Q: The target is the bacterial hydrogenase maturation factor HypA: MHEMAITQSVVDAIVARLGEAAVKTVRLEIGRLSGVVPDSVRFCFDVLCTGTSLEGARLDIAEPAGRARCRDCGEEFGLDDFIVLCPCGSADAEVLTGRELRITSVEV

The starting design is a 73-residue minibinder: NHHISPKVMRLLKEAARKLKELASFPNVSKRTLREAKMLISAAYDAADDEELAAEYARLAIEYLDMQIAKAKQ

Where do they meet?

A: The binder's first two helices lie against a largely nonpolar HypA surface: Met4 on one helix, and Phe43, Cys44, Val47 and Leu48 on another, with polar Ser40, Asp46 and Thr50 alongside. All structures and outcomes here are computed, and none of these binders has been made or measured. Each variant is built on the best design so far, the template, and compared with it.

Q: What happens with Ala16Ile and Ile40Glu in the binder?

A: Predicted binding is much weaker. In the template, Ala16 on helix 1 rests against target Phe43, and Ile40 on helix 2 against target Val47. The variant has no reliable pose. Crowding at 16 or a charge beside Val47 could be responsible.

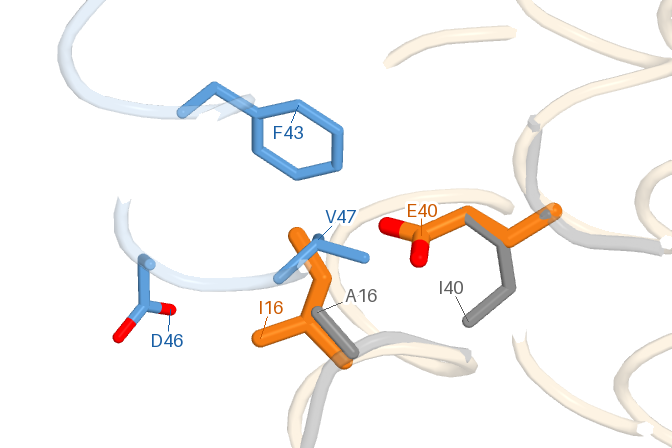
Ala16Ile and Ile40Glu are overlaid on the template's pose, with old side chains gray, new ones orange, and target Phe43, Asp46 and Val47 blue. Throughout, dashed lines are the polar contacts of just the one model drawn; the description keeps to bonds found in a majority of the models.

Q: How about Leu12Tyr, Lys37Arg, Ile40Val and Tyr44Asp?

A: This variant ranks far worse and cannot be placed with confidence. All four original residues touch HypA. Tyr44, on helix 2, covers target Met4, Phe43 and Cys44 and hydrogen-bonds to target Ser40. A short, charged aspartate probably suits that patch poorly, though its effect is not isolated.

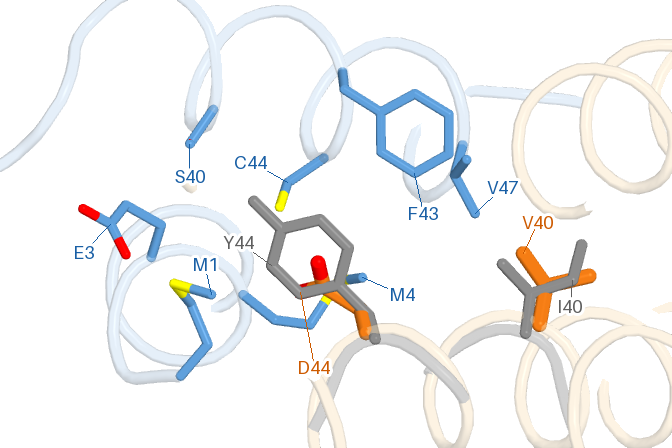
Tyr44Asp and Ile40Val are overlaid on the template's pose near target Met4, Phe43, Cys44 and Val47.

Q: And Asn1Arg, Ile4Phe, Ala23Asn and Tyr44Asn?

A: Predicted affinity decreases. The template's Asn1 touches target Asp39 and makes a backbone hydrogen bond to target Ser40, while its Ile4 has no consistent partner and its Ala23 only grazes HypA. Losing the ring at 44 is a plausible cause, but the new contacts are uncertain.

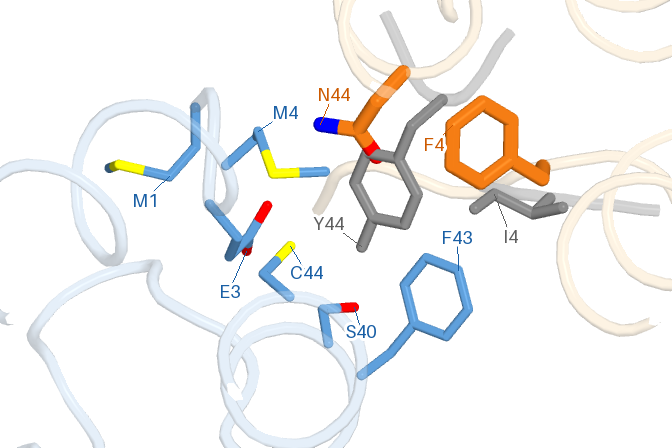
Tyr44Asn and Ile4Phe appear with target Met1, Met4, Ser40 and Phe43.

Q: What does Leu19Thr do alone?

A: It makes predicted binding much weaker. Leu19 reaches from helix 1 to target Val47 and Thr50. No dependable pose emerges with threonine, which is shorter and more polar and presumably cannot fill that space.

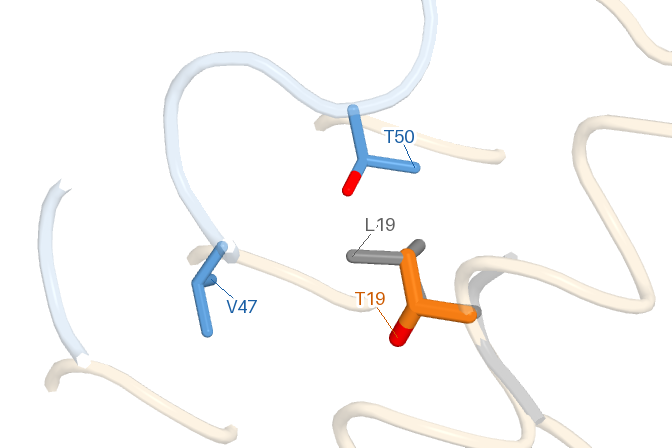
Leu19Thr is shown beside target Val47 and Thr50.

Q: What about Leu19Ala with Asp45Gly?

A: The pair ranks worse, and its placement is uncertain. Alanine also shortens the side chain facing target Val47 and Thr50, consistent with a need for leucine's reach. Binder Asp45, on helix 2, only brushes target Met4, but changing it too prevents a clean comparison of alanine with threonine.

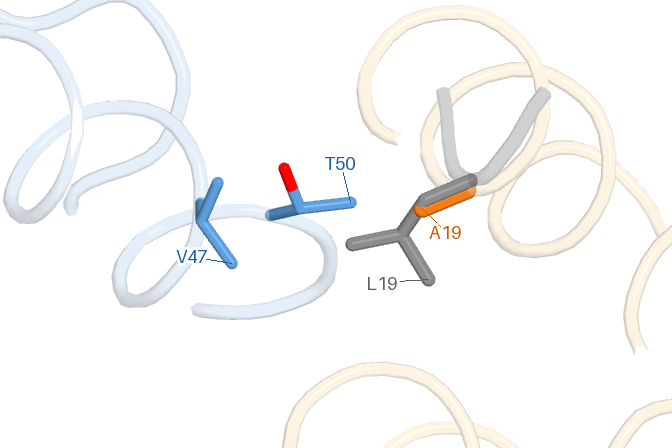
Leu19Ala is shown beside target Val47 and Thr50.

Q: How does Ile40Tyr fare?

A: Predicted affinity decreases sharply. Isoleucine fits against target Val47, whereas tyrosine yields no trustworthy pose. The large ring and its hydroxyl may not fit this nonpolar spot between the helices.

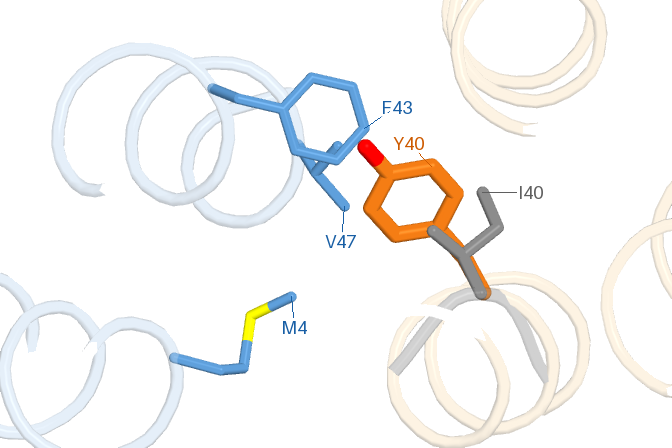
Ile40Tyr is overlaid on the template's pose near target Met4, Phe43 and Val47.

Q: What follows from Lys20Ser, Lys37Tyr, Ser41Leu and Tyr44Leu?

A: Much weaker predicted binding. In the template, Lys20 on helix 1 forms a salt bridge with target Asp46. On helix 2, Lys37 hydrogen-bonds to the backbone of target Leu48 and Thr50, and Ser41 and Tyr44 meet target Met4. The variant removes both charges and the ring at 44, but has no clear pose, and no single mutation can be blamed.

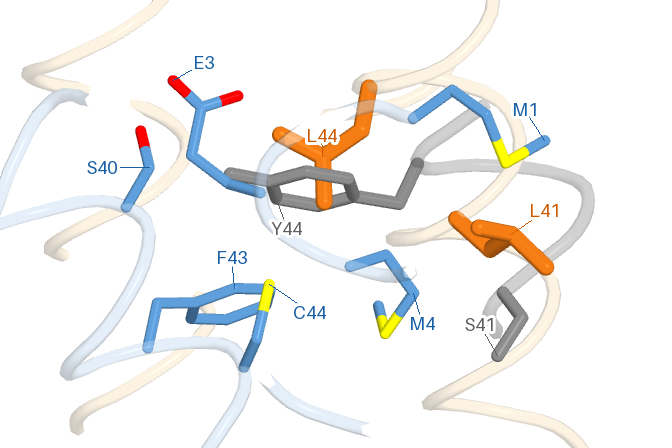
Tyr44Leu and Ser41Leu appear with target Met4, Ser40, Phe43 and Cys44.

Q: What does Asp45Asn do?

A: Predicted affinity increases greatly, and this variant becomes the template. Aspartate skims target Met4, and asparagine skims both Met1 and Met4, too small a difference to explain the gain. Removing a negative charge near HypA's N-terminal segment, which carries Glu3, might help.

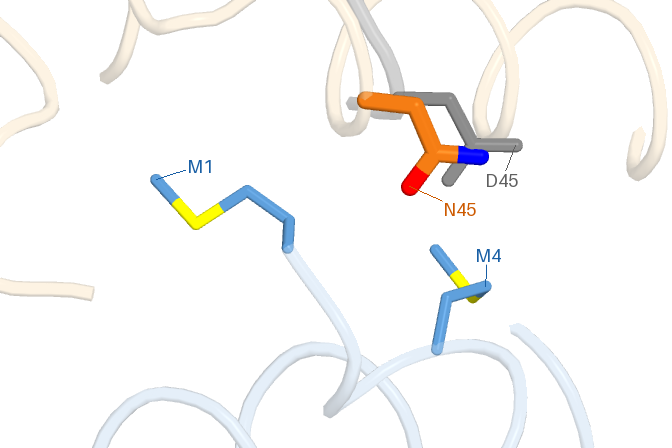
Asp45Asn is shown beside target Met1 and Met4.

Q: And Ile4Val, Lys20Gln, Lys30Glu and Asn45Phe?

A: That combination ranks far worse, with no reliable pose. In the current template, Ile4 lies against target Met1, Lys20 pairs with target Asp46, and Lys30 and Asn45 make only glancing contacts. Losing the salt bridge or adding bulk at 45 could each contribute.

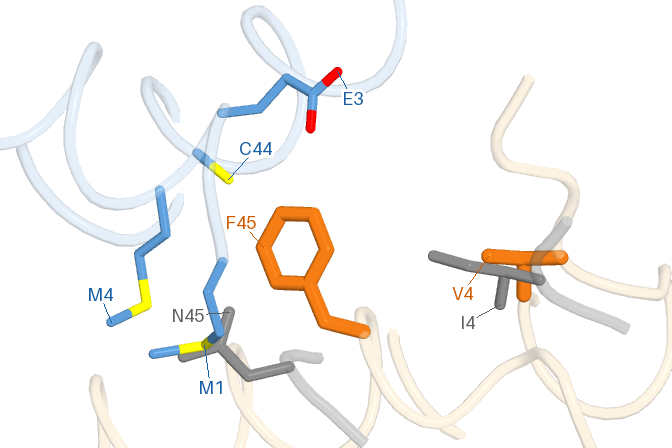
Asn45Phe and Ile4Val appear with target Met1, Glu3, Met4 and Cys44.

Q: How does Leu12Tyr do by itself?

A: Predicted binding is much weaker. From helix 1, tyrosine still contacts target Phe43, as leucine does, but binder Asn1 loses its backbone hydrogen bond to target Ser40. The bigger side chain may shift how the binder sits, so keeping a contact need not mean keeping the fit.

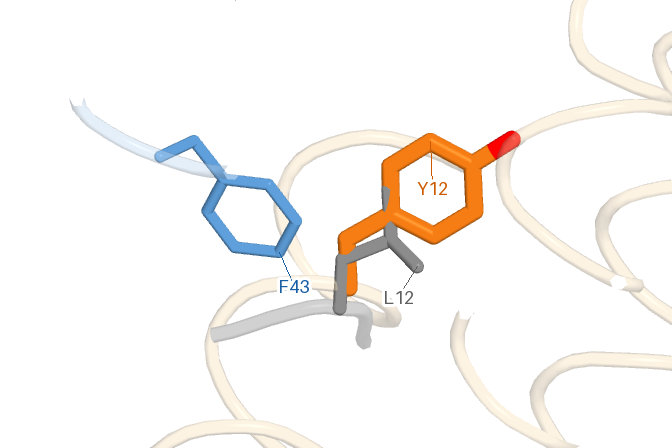
Leu12Tyr is shown beside target Phe43.

Q: What about Asn1Val, Lys37Arg, Ser41Asn and Leu64Ile?

A: There is a large decrease in predicted affinity, and the pose is unresolved. Arginine keeps the charge of Lys37 but may fit the target backbone at Leu48 and Thr50 less well, while asparagine at 41 may crowd target Met4. Neither effect is separable from replacing Asn1, which bonds to target Ser40, or Leu64, on helix 3 without a regular target contact.

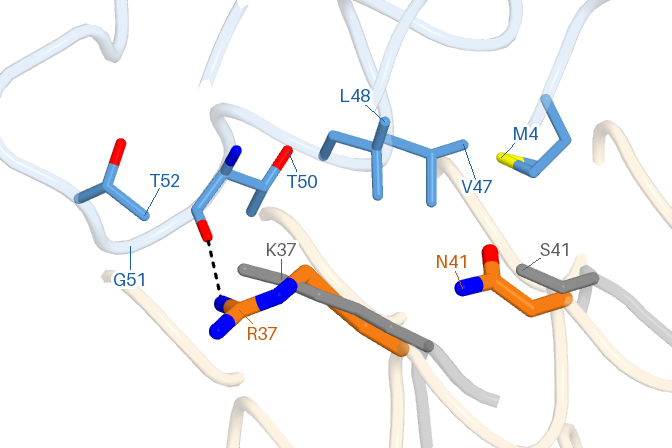
Lys37Arg and Ser41Asn appear with target Met4, Val47, Leu48 and Thr50.

Q: What happens with Asn1Leu and Ala53Gly?

A: The variant ranks better, and both mutations enter the template. Leu1 gives up the bond to target Ser40 and just grazes target Val37. Position 53, on helix 3, has no steady contact before or after. Elsewhere, binder Tyr44 gains a hydrogen bond to target Glu3, which may help, though which mutation matters is unclear.

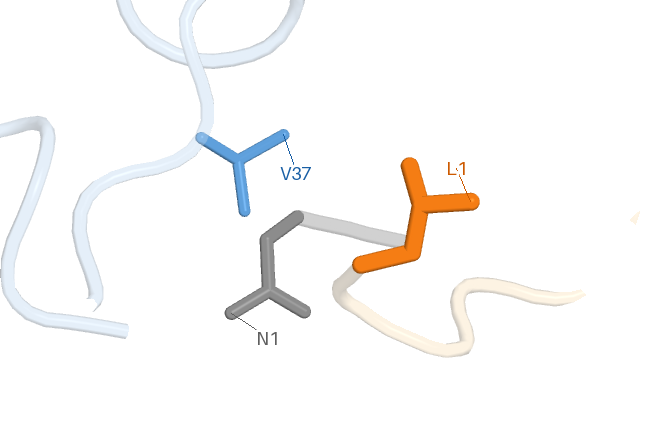
Asn1Leu is shown near target Val37, with the old binder overlaid on the new pose.

Q: And Leu1Asn, Ala42Lys, Tyr44Phe and Glu55Arg?

A: Predicted binding is stronger, so all four are carried forward, restoring Asn1. Phe44 loses tyrosine's hydrogen bonds to target Glu3 and Ser40 but nestles against both, while still covering target Met1, Met4, Phe43 and Cys44. Binder positions 42 and 55 make no lasting target contact in either form. The hydroxyl therefore seems dispensable, although the gain belongs to the whole set.

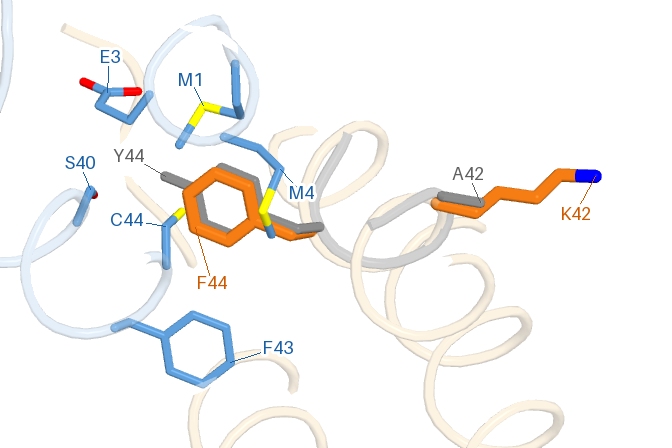
Tyr44Phe and Ala42Lys appear with target Met1, Glu3, Met4, Ser40, Phe43 and Cys44.

Q: What does Ser41Thr do?

A: Predicted affinity is about the same, and the template keeps serine. Both residues sit against target Met4, which apparently accommodates the extra methyl group without benefit.

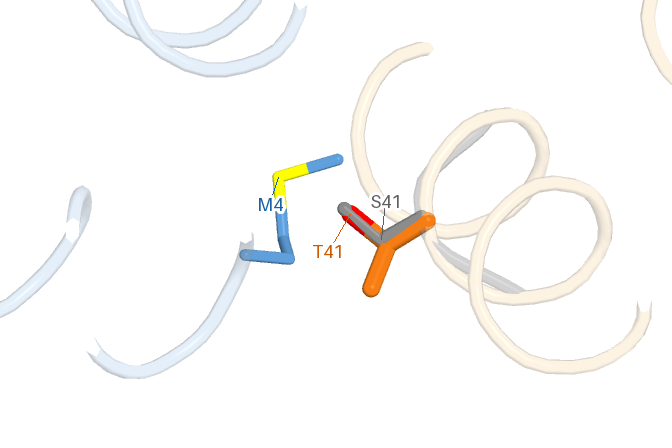
Ser41Thr is shown beside target Met4.

Q: How does Ala16Ile fare alone?

A: It ranks far worse. Alanine tucks against target Phe43, whereas isoleucine meets target Asp46 and Val47 instead. A small side chain probably lets helix 1 approach closely, and extra hydrophobic bulk disturbs that fit.

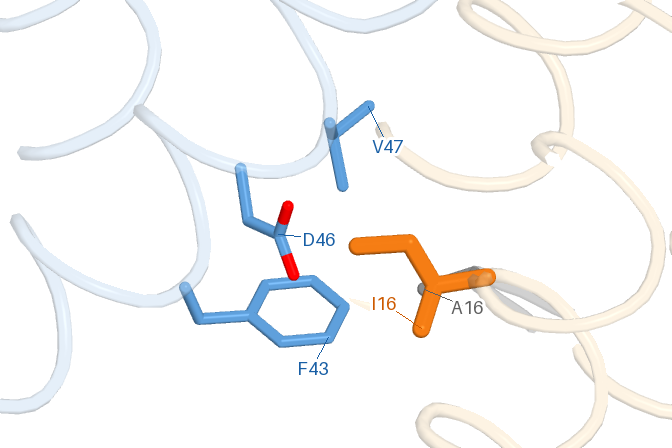
Ala16Ile is shown beside target Phe43, Asp46 and Val47.

Q: What about Leu12Ser with Phe44Tyr?

A: Predicted binding becomes far weaker. Ser12 still touches target Phe43, now joined by binder Lys13. Tyr44 regains the hydrogen bond to target Ser40 but lacks phenylalanine's contacts with target Met1 and Glu3. Since earlier templates tolerate tyrosine, serine's small, polar surface is the likelier cause, though this pair cannot establish that.

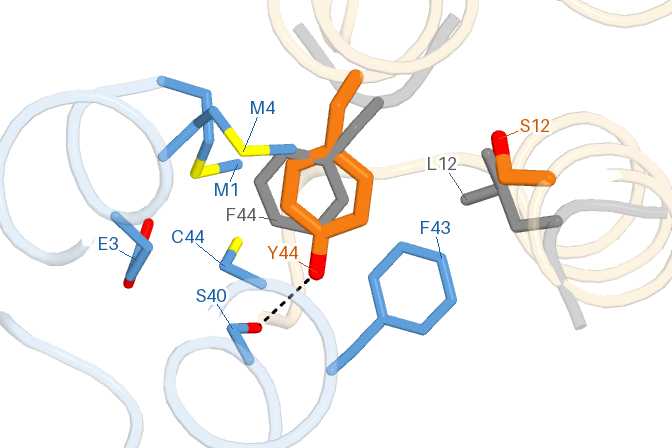
Phe44Tyr and Leu12Ser appear with target Met1, Glu3, Met4, Ser40 and Phe43.

Q: And Leu12Val with Lys37Tyr?

A: Predicted affinity decreases steeply, and no convincing pose remains. Valine has less reach than leucine toward target Phe43, and tyrosine lacks the flexible, amine-tipped chain with which Lys37 bonds to the backbone of target Leu48 and Thr50. Either loss could matter.

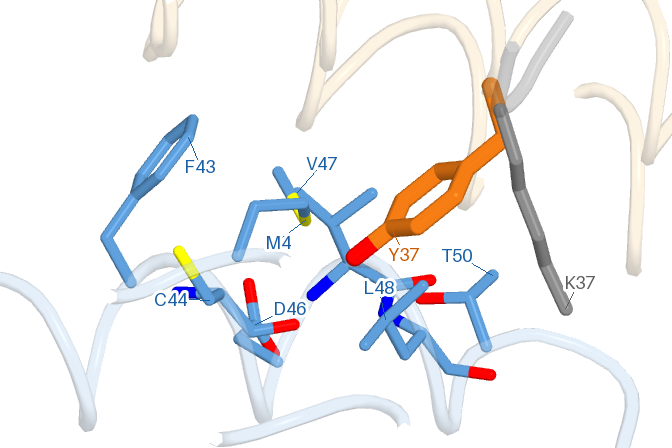
Lys37Tyr is overlaid on the template's pose near target Val47, Leu48 and Thr50.

Q: Which design ranks best overall?

A: The one carrying Ala42Lys, Tyr44Phe, Asp45Asn, Ala53Gly and Glu55Arg. It ranks far better than the start, and its interface is predicted with confidence. Its sequence is: NHHISPKVMRLLKEAARKLKELASFPNVSKRTLREAKMLISKAFNAADDEELGARYARLAIEYLDMQIAKAKQ

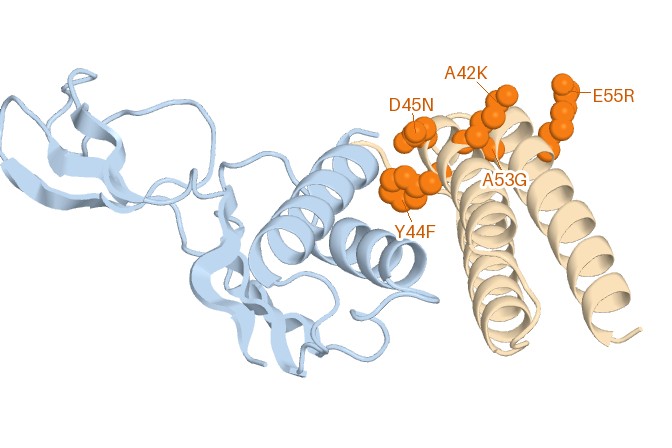
The whole final complex shows the target in pale blue and the binder in pale orange, with side chains that differ from the start as orange spheres.

Q: What does HypA want from a binder?

A: The predictions favor closely fitted nonpolar side chains over target Phe43 and Val47: leucine at binder positions 12 and 19, a small alanine at 16 and isoleucine at 40. They also favor an aromatic ring at 44 against target Met4, Phe43 and Cys44, with phenylalanine in the best design. Nearby, serine or threonine serves at 41, and neutral asparagine is strongly preferred to aspartate at 45.

Around that core, the best design sets His2 and Ile4 against target Met1, Lys20 against target Asp46, and Lys37 against the backbone of target Leu48 and Thr50. Both lysines look worth keeping, though they change only alongside other mutations. The clearest things to avoid are extra bulk at 12, 16 or 40 and a short, polar residue at 19, each of which alone greatly weakens predicted binding.